# A nanobody against a transglycosylase SLT domain

The target is a transglycosylase SLT domain-containing protein from Betaproteobacteria, and the sequence used may be just one domain of it.

Target sequence: MTLTHMLGVPAVGAASIYPPVPPAYRNAARRHGVPAALLYAVALQESVLQLRGQRLPYPWTLNVEGRAERHPTYGAAVERLSALLDRSVRRVDCGALQVCWKYHAGKLGTPVLALNPWRNIDVGAAVLRERHDETPDWFVAAGRYHAPSNPERAERYARRVFARLARIRHV

Starting nanobody: QVQLQESGGGLVQAGGSLRLSCAASGSISSSSAMGWYRQAPGKQREFVAISVGRFTEYAGSVKGRFTISRDNAKNTVYLQMNSLEPEDTAVYYCNVFQDLGNYWGQGTQVTVSA

In silico complex, binder last:
Amino acid sequence: MTLTHMLGVPAVGAASIYPPVPPAYRNAARRHGVPAALLYAVALQESVLQLRGQRLPYPWTLNVEGRAERHPTYGAAVERLSALLDRSVRRVDCGALQVCWKYHAGKLGTPVLALNPWRNIDVGAAVLRERHDETPDWFVAAGRYHAPSNPERAERYARRVFARLARIRHV
Amino acid sequence: QVQLQESGGGLVQAGGSLRLSCAASGSISSSSAMGWYRQAPGKQREFVAISVGRFTEYAGSVKGRFTISRDNAKNTVYLQMNSLEPEDTAVYYCNVFQDLGNYWGQGTQVTVSA
């Protein structure tokens, strides 16, 4: 229990700093039976970038064997991912939801589809749903989205995701 | 901001062909995406085809029958639809992703009769 809770004063820093959950996230969340705000918080945790005064998930994001890359356009990101796959580099996290090609190539399909913002969000929602089906607790599922084999990293990741979730503006 | 205008929809018998066009109001970079989605009554909007740079992709249900092409000088994307089936009946929407903007047209109705 924080000092704020003992005094009955809400945490002021919990006020929103992220815009309301966009329609693409709400729609994907509905299709897969996951909480929309949680899905958006995962995207923010994975790929947030400051763009024109807002903090938003960035769709042209790759992580190549641990090295972050942000590409200026859809086509540039697709060219890069295609080139990596041609060279058999498979440990690449793709898109706003940072879905790893090595483990989810079947869901991702092709470089174009993997980096399509609608498709990437949908695949991220499917992965998050699978984590909850494995352990029906959304805090645990969020942690396992990032670190399914490392409970300590999973817990730290989940705490960061839920901190972002608390700062999403409600419409 | 990008405005999109679809054209070329209509009524056609099964086995027939239609060509859809979508013109953008401004310059569209070749490294941006232009594509087509469709929505049948009571169903969710579904992917049909997309063009990004040198790459094209198709939904499995239309591959081999539909061809996407672009005229970048005219900022226009086309969908050539051959061997149409009644299941292709839907409102077809043009879509552009450019500069983190996601733009949609108003849609054009395609109806395929038996």

Numbering runs sequentially along each chain and follows no antibody scheme. The site joins a helical face (Tyr74, Gly75, Val78, Glu79, Ser82), a patch running from Thr110 to Trp118, and a strand and loop bearing Leu51, Tyr58, Pro59 and Trp60. Broadly, the binder's CDR1 and CDR2 meet the helix, its framework meets the patch, and its CDR3 reaches the strand and loop.

All structures and outcomes here come from computational predictions scored at the interface, and none is measured. Each candidate is compared with the parent, the best design up to that point.

## CDR2 along the helix

The first candidate, R54Y in CDR2, is far inferior by the score. The binder's Arg54 forms a salt bridge with the target's Glu79, whereas the tyrosine version cannot be placed reliably on the target. The lost charge or the rigid ring could be responsible.

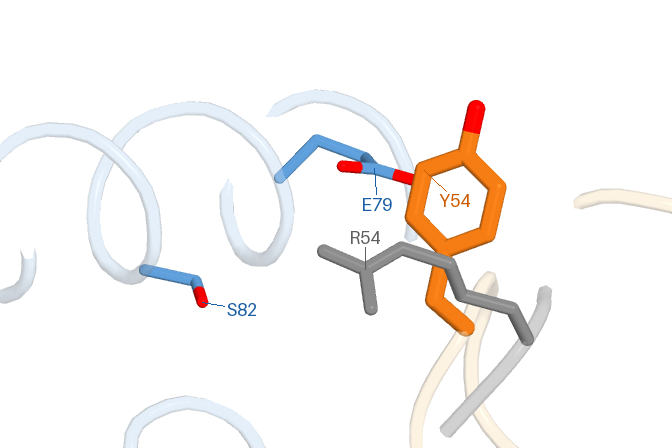
R54Y, laid onto the parent's pose, near the target's Glu79 and Ser82, with the old side chain gray, the new one orange and target residues blue. Only one of the repeated predictions is pictured each time, with dashes for its possible hydrogen bonds; the description keeps to bonds found in a majority of the models.

V52I, also in CDR2, is inferior to the parent by the score. Valine and isoleucine both rest against the target's Tyr74, so the extra carbon finds no new partner, and space may be tight.

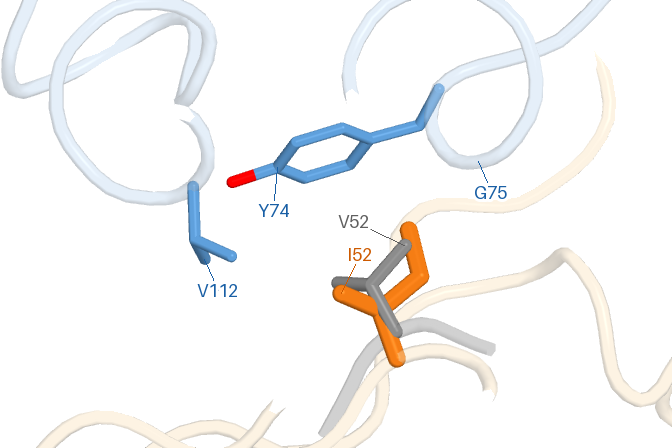
V52I beside the target's Tyr74, Gly75 and Val112.

## Around Trp118, Tyr74 and Trp60

N102S in CDR3 proves superior by the score and becomes the parent. Asparagine only grazes the target's Trp118, while serine packs against it. The binder's Asn95 also settles onto that ring and its Arg54 lies closer against Glu79, so the benefit may be spread across the interface.

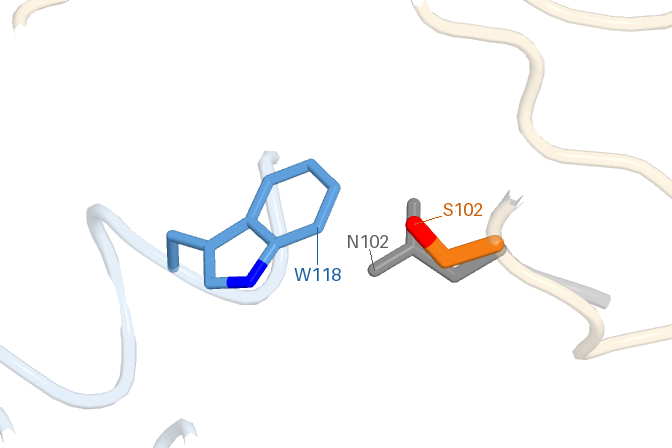
N102S next to the target's Trp118.

With A33M in CDR1, the candidate is inferior by the score. Methionine touches the target's Tyr74 just as alanine does, but the binder's Ile50 leaves that ring for Val112. The longer side chain probably displaces its neighbour.

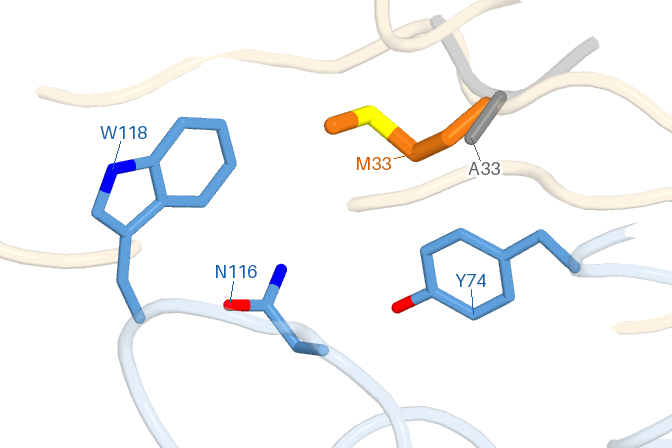
A33M with the target's Tyr74, Asn116 and Trp118.

The score rates L100I, in CDR3, superior, and it is carried forward. Leucine lies against the target's Leu51, Tyr58, Pro59 and Trp60. Isoleucine keeps the first two and trades the others for Arg52, while the binder's Asp99 gains a backbone hydrogen bond to Trp60. Branching nearer the backbone may set the loop in a position that allows this bond.

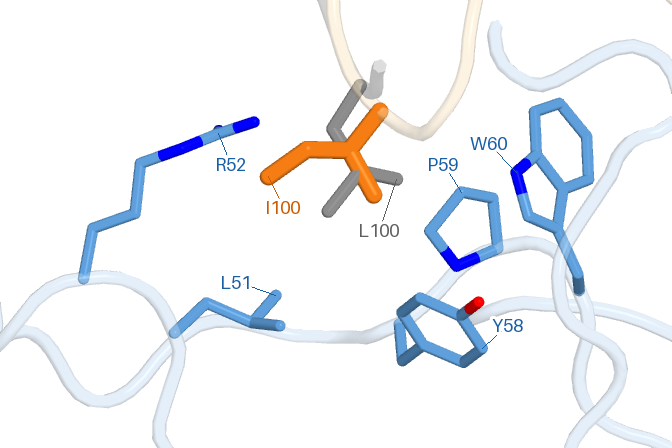
L100I among the target's Leu51, Arg52, Tyr58, Pro59 and Trp60.

## The helical face and its margins

F55M in CDR2, together with S102G in CDR3, is far inferior by the score. In the parent, Phe55 covers the target's Val78, Glu79, Ser82 and Val112, while Ser102 by now only brushes Trp118. The candidate has no dependable pose. Losing a broad, flat ring is the likelier cause, though glycine could also loosen CDR3.

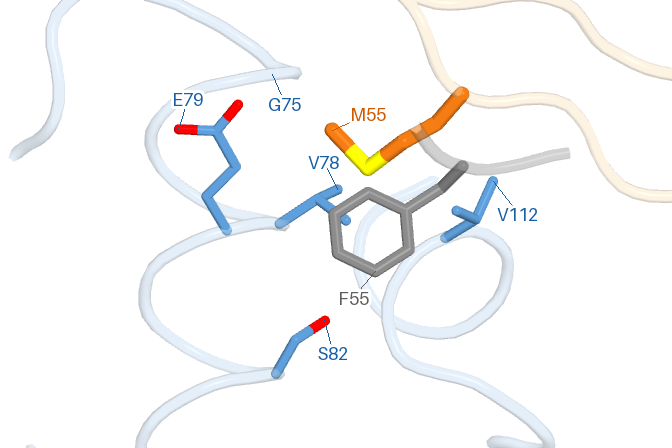
F55M facing the target's Gly75, Val78, Glu79, Ser82 and Val112.

Pairing S31G in CDR1 with G53L in CDR2 gives a candidate superior by the score, and both are retained. The binder's Ser31 is scarcely touching the target's Thr73, whereas glycine recovers a backbone-to-backbone hydrogen bond with Gly75 seen in the starting design. Leu53 packs against the target's Gly75 and Glu79, where glycine had no lasting contact. Either change, or both, could account for the gain.

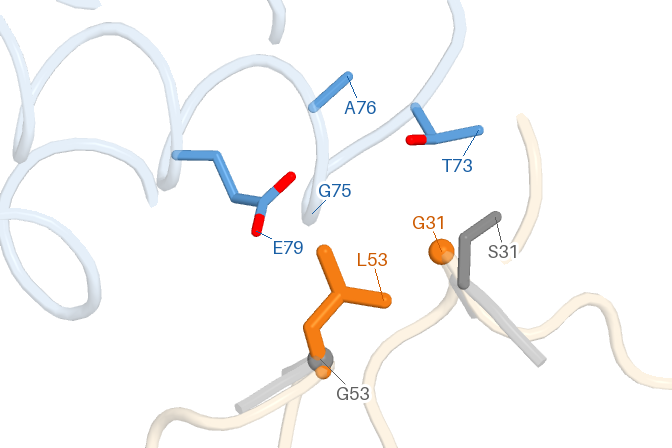
S31G and G53L by the target's Thr73, Gly75, Ala76 and Glu79.

L53K, at that same CDR2 position, is level with the parent by the score, so leucine stays. Lysine lies along the target's Gly75 and Glu79 as leucine does, with no salt bridge appearing. Its hydrocarbon stem presumably does the same job.

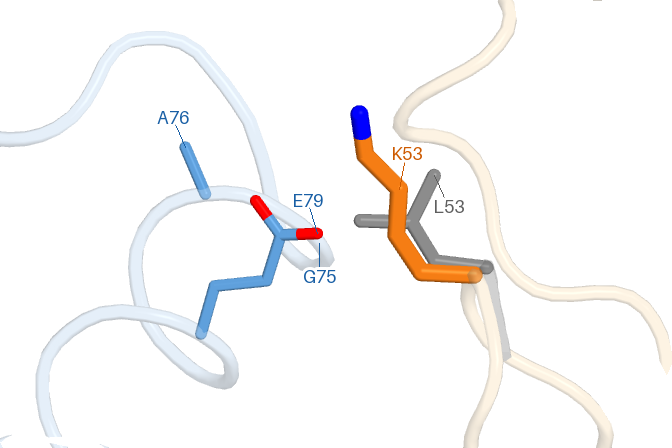
L53K near the target's Gly75, Ala76 and Glu79.

By the score, V52F in CDR2 is far inferior. Valine now touches the target's Tyr74 and Val112, and phenylalanine adds Gly75 and Val78. However, the binder's Gly31 loses its hydrogen bond, Ile50 comes off Tyr74, and framework Tyr37 comes off Trp118. As with isoleucine, the side chain seems too large, here enough to disturb distant contacts.

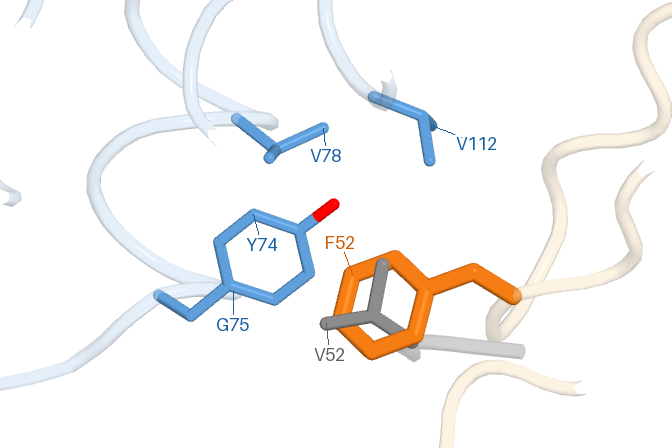
V52F against the target's Tyr74, Gly75, Val78 and Val112.

The CDR2 pair I50L and R54S comes out far inferior by the score. Leucine keeps isoleucine's contact with the target's Tyr74 and adds Val112, but serine offers nothing in place of the salt bridge to Glu79, and the nanobody shifts on the target. The two effects cannot be separated.

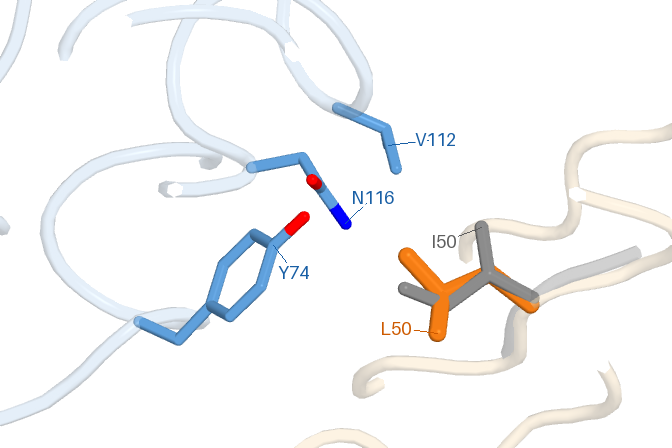
I50L with the target's Tyr74, Val112 and Asn116.

## Charged residues near Trp118 and Glu79

S102D in CDR3 makes no real difference to the score and is not adopted. Serine and aspartate both only skim the target's Trp118, so a negative charge seems tolerable here. The contacts do not explain why aspartate matches serine when the similarly sized asparagine did not.

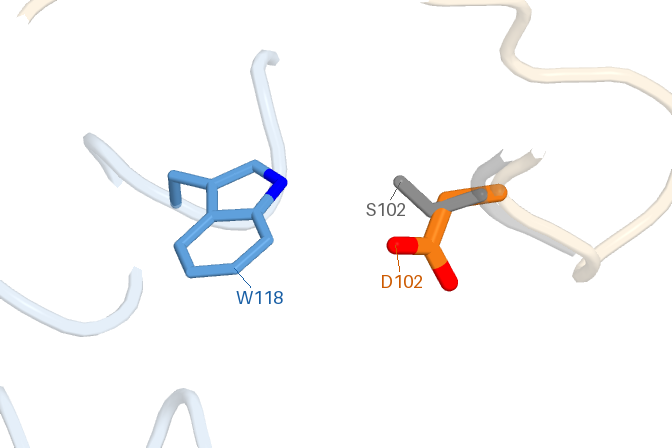
S102D beside the target's Trp118.

R54K in CDR2 scores about the same as the parent, which keeps its arginine. The salt bridge to the target's Glu79 disappears and lysine holds no steady contact, so that bond itself looks dispensable. Set against the tyrosine and serine candidates, this suggests that a positive charge or a long, flexible side chain is what helps.

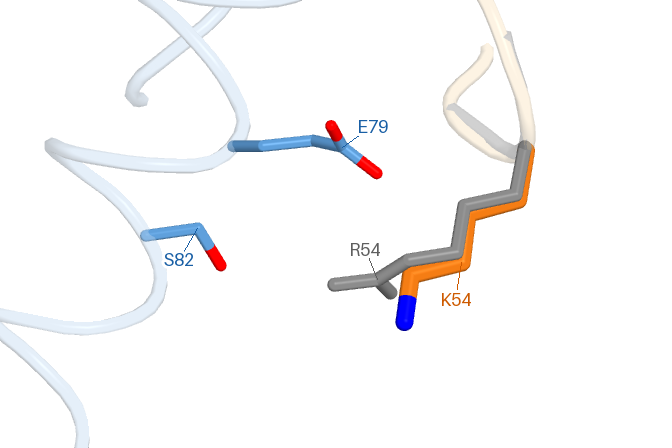
R54K near the target's Glu79 and Ser82.

## CDR3 between Trp60 and Trp118

N95D with D99Y, both in CDR3, is far inferior by the score. At position 95, either residue makes only glancing contact with the target's Trp118. Tyr99 packs against the target's Trp60 in place of the backbone hydrogen bond, and the binder's Ile100 loses Leu51 and Tyr58. The ring may pull the loop out of position, though the new charge at 95 could contribute.

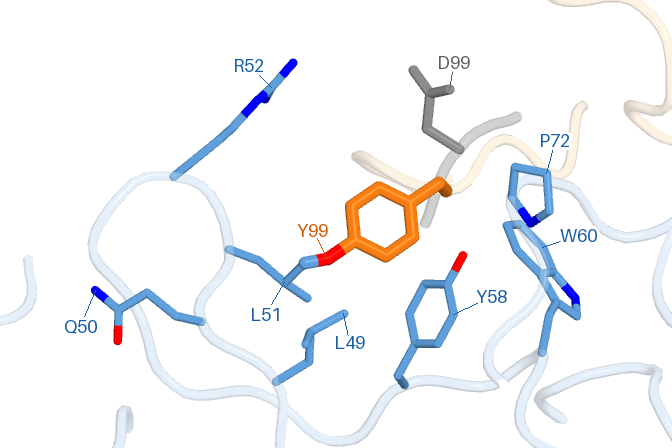
D99Y amid the target's Leu51, Arg52, Tyr58 and Trp60.

Another CDR3 pair, N95S and F97M, is inferior by the score. Serine gives up asparagine's light touch on the target's Trp118, and the binder's Tyr37 also loses that ring. Methionine reaches the same Tyr74, Pro117 and Trp118 as phenylalanine, but may fit these cyclic side chains less well. Neither substitution is tested alone.

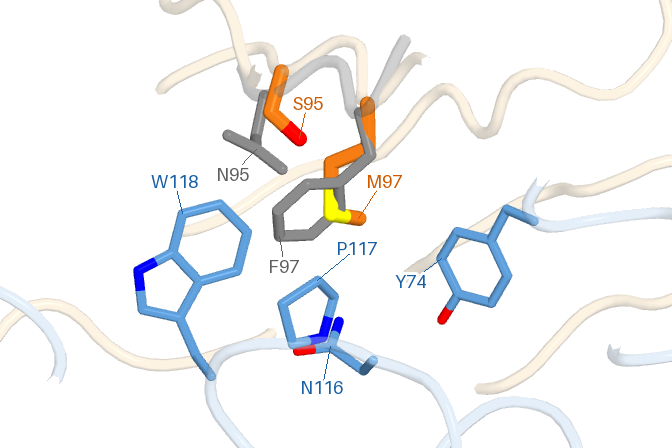
F97M and N95S with the target's Tyr74, Asn116, Pro117 and Trp118.

F97W combined with D99G, again in CDR3, is superior by the score, and both are kept. Tryptophan retains phenylalanine's contacts with the target's Tyr74, Pro117 and Trp118 and extends to Trp60. Gly99 preserves the backbone hydrogen bond to Trp60, which evidently needs no aspartate side chain. The larger ring, the more flexible loop, or both may help.

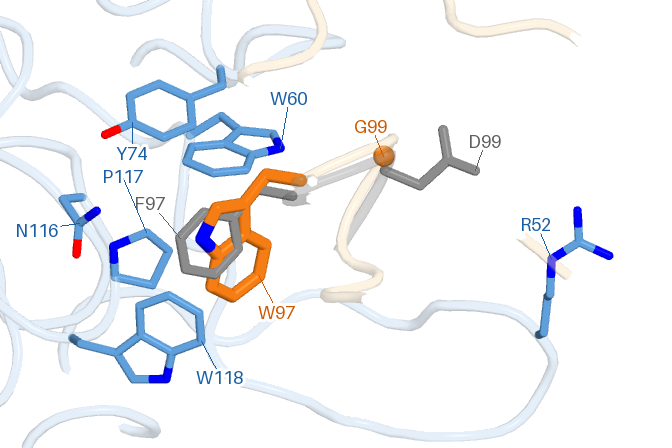
F97W and D99G near the target's Trp60, Tyr74, Pro117 and Trp118.

## The whole interface

This last candidate is the best overall, carrying S31G, G53L, F97W, D99G, L100I and N102S. It is far superior to the start by the score, and its interface is predicted with confidence.

Final nanobody: QVQLQESGGGLVQAGGSLRLSCAASGSISSGSAMGWYRQAPGKQREFVAISVLRFTEYAGSVKGRFTISRDNAKNTVYLQMNSLEPEDTAVYYCNVWQGIGSYWGQGTQVTVSA

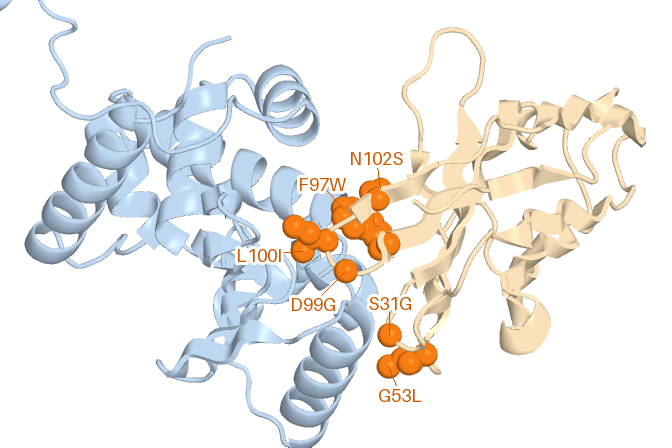
The final complex, with the target pale blue, the binder pale orange and side chains that differ from the start as orange spheres.

The predictions favor a binder that fits closely around the target's exposed rings. Near Tyr74, they prefer the binder's compact Ala33 and Val52, alongside Ile50. Along the helix, they favor Phe55, leucine or lysine at 53, and arginine or lysine at 54, with Gly31 bonding to the target's backbone. In CDR3, the preferred combination is Trp97 reaching from Trp60 to Trp118, Gly99 bonding through its backbone, Ile100 against Leu51 and Tyr58, and serine or aspartate at 102. Preferences at 31, 50, 55, 97 and 99 rest only on paired substitutions.

The binder's Tyr37 and Glu57 hydrogen-bond to the target's Asn116 and Thr110, while its Phe47 and Trp104 cover Leu113 and Trp118. These four positions are never varied, so their importance is untested.

The predictions argue against added bulk at 33 or 52 and tyrosine at 54, and less certainly against tyrosine at 99 or giving up the rings at 55 and 97. They disfavor new contacts that come at the cost of those the neighbouring residues already make.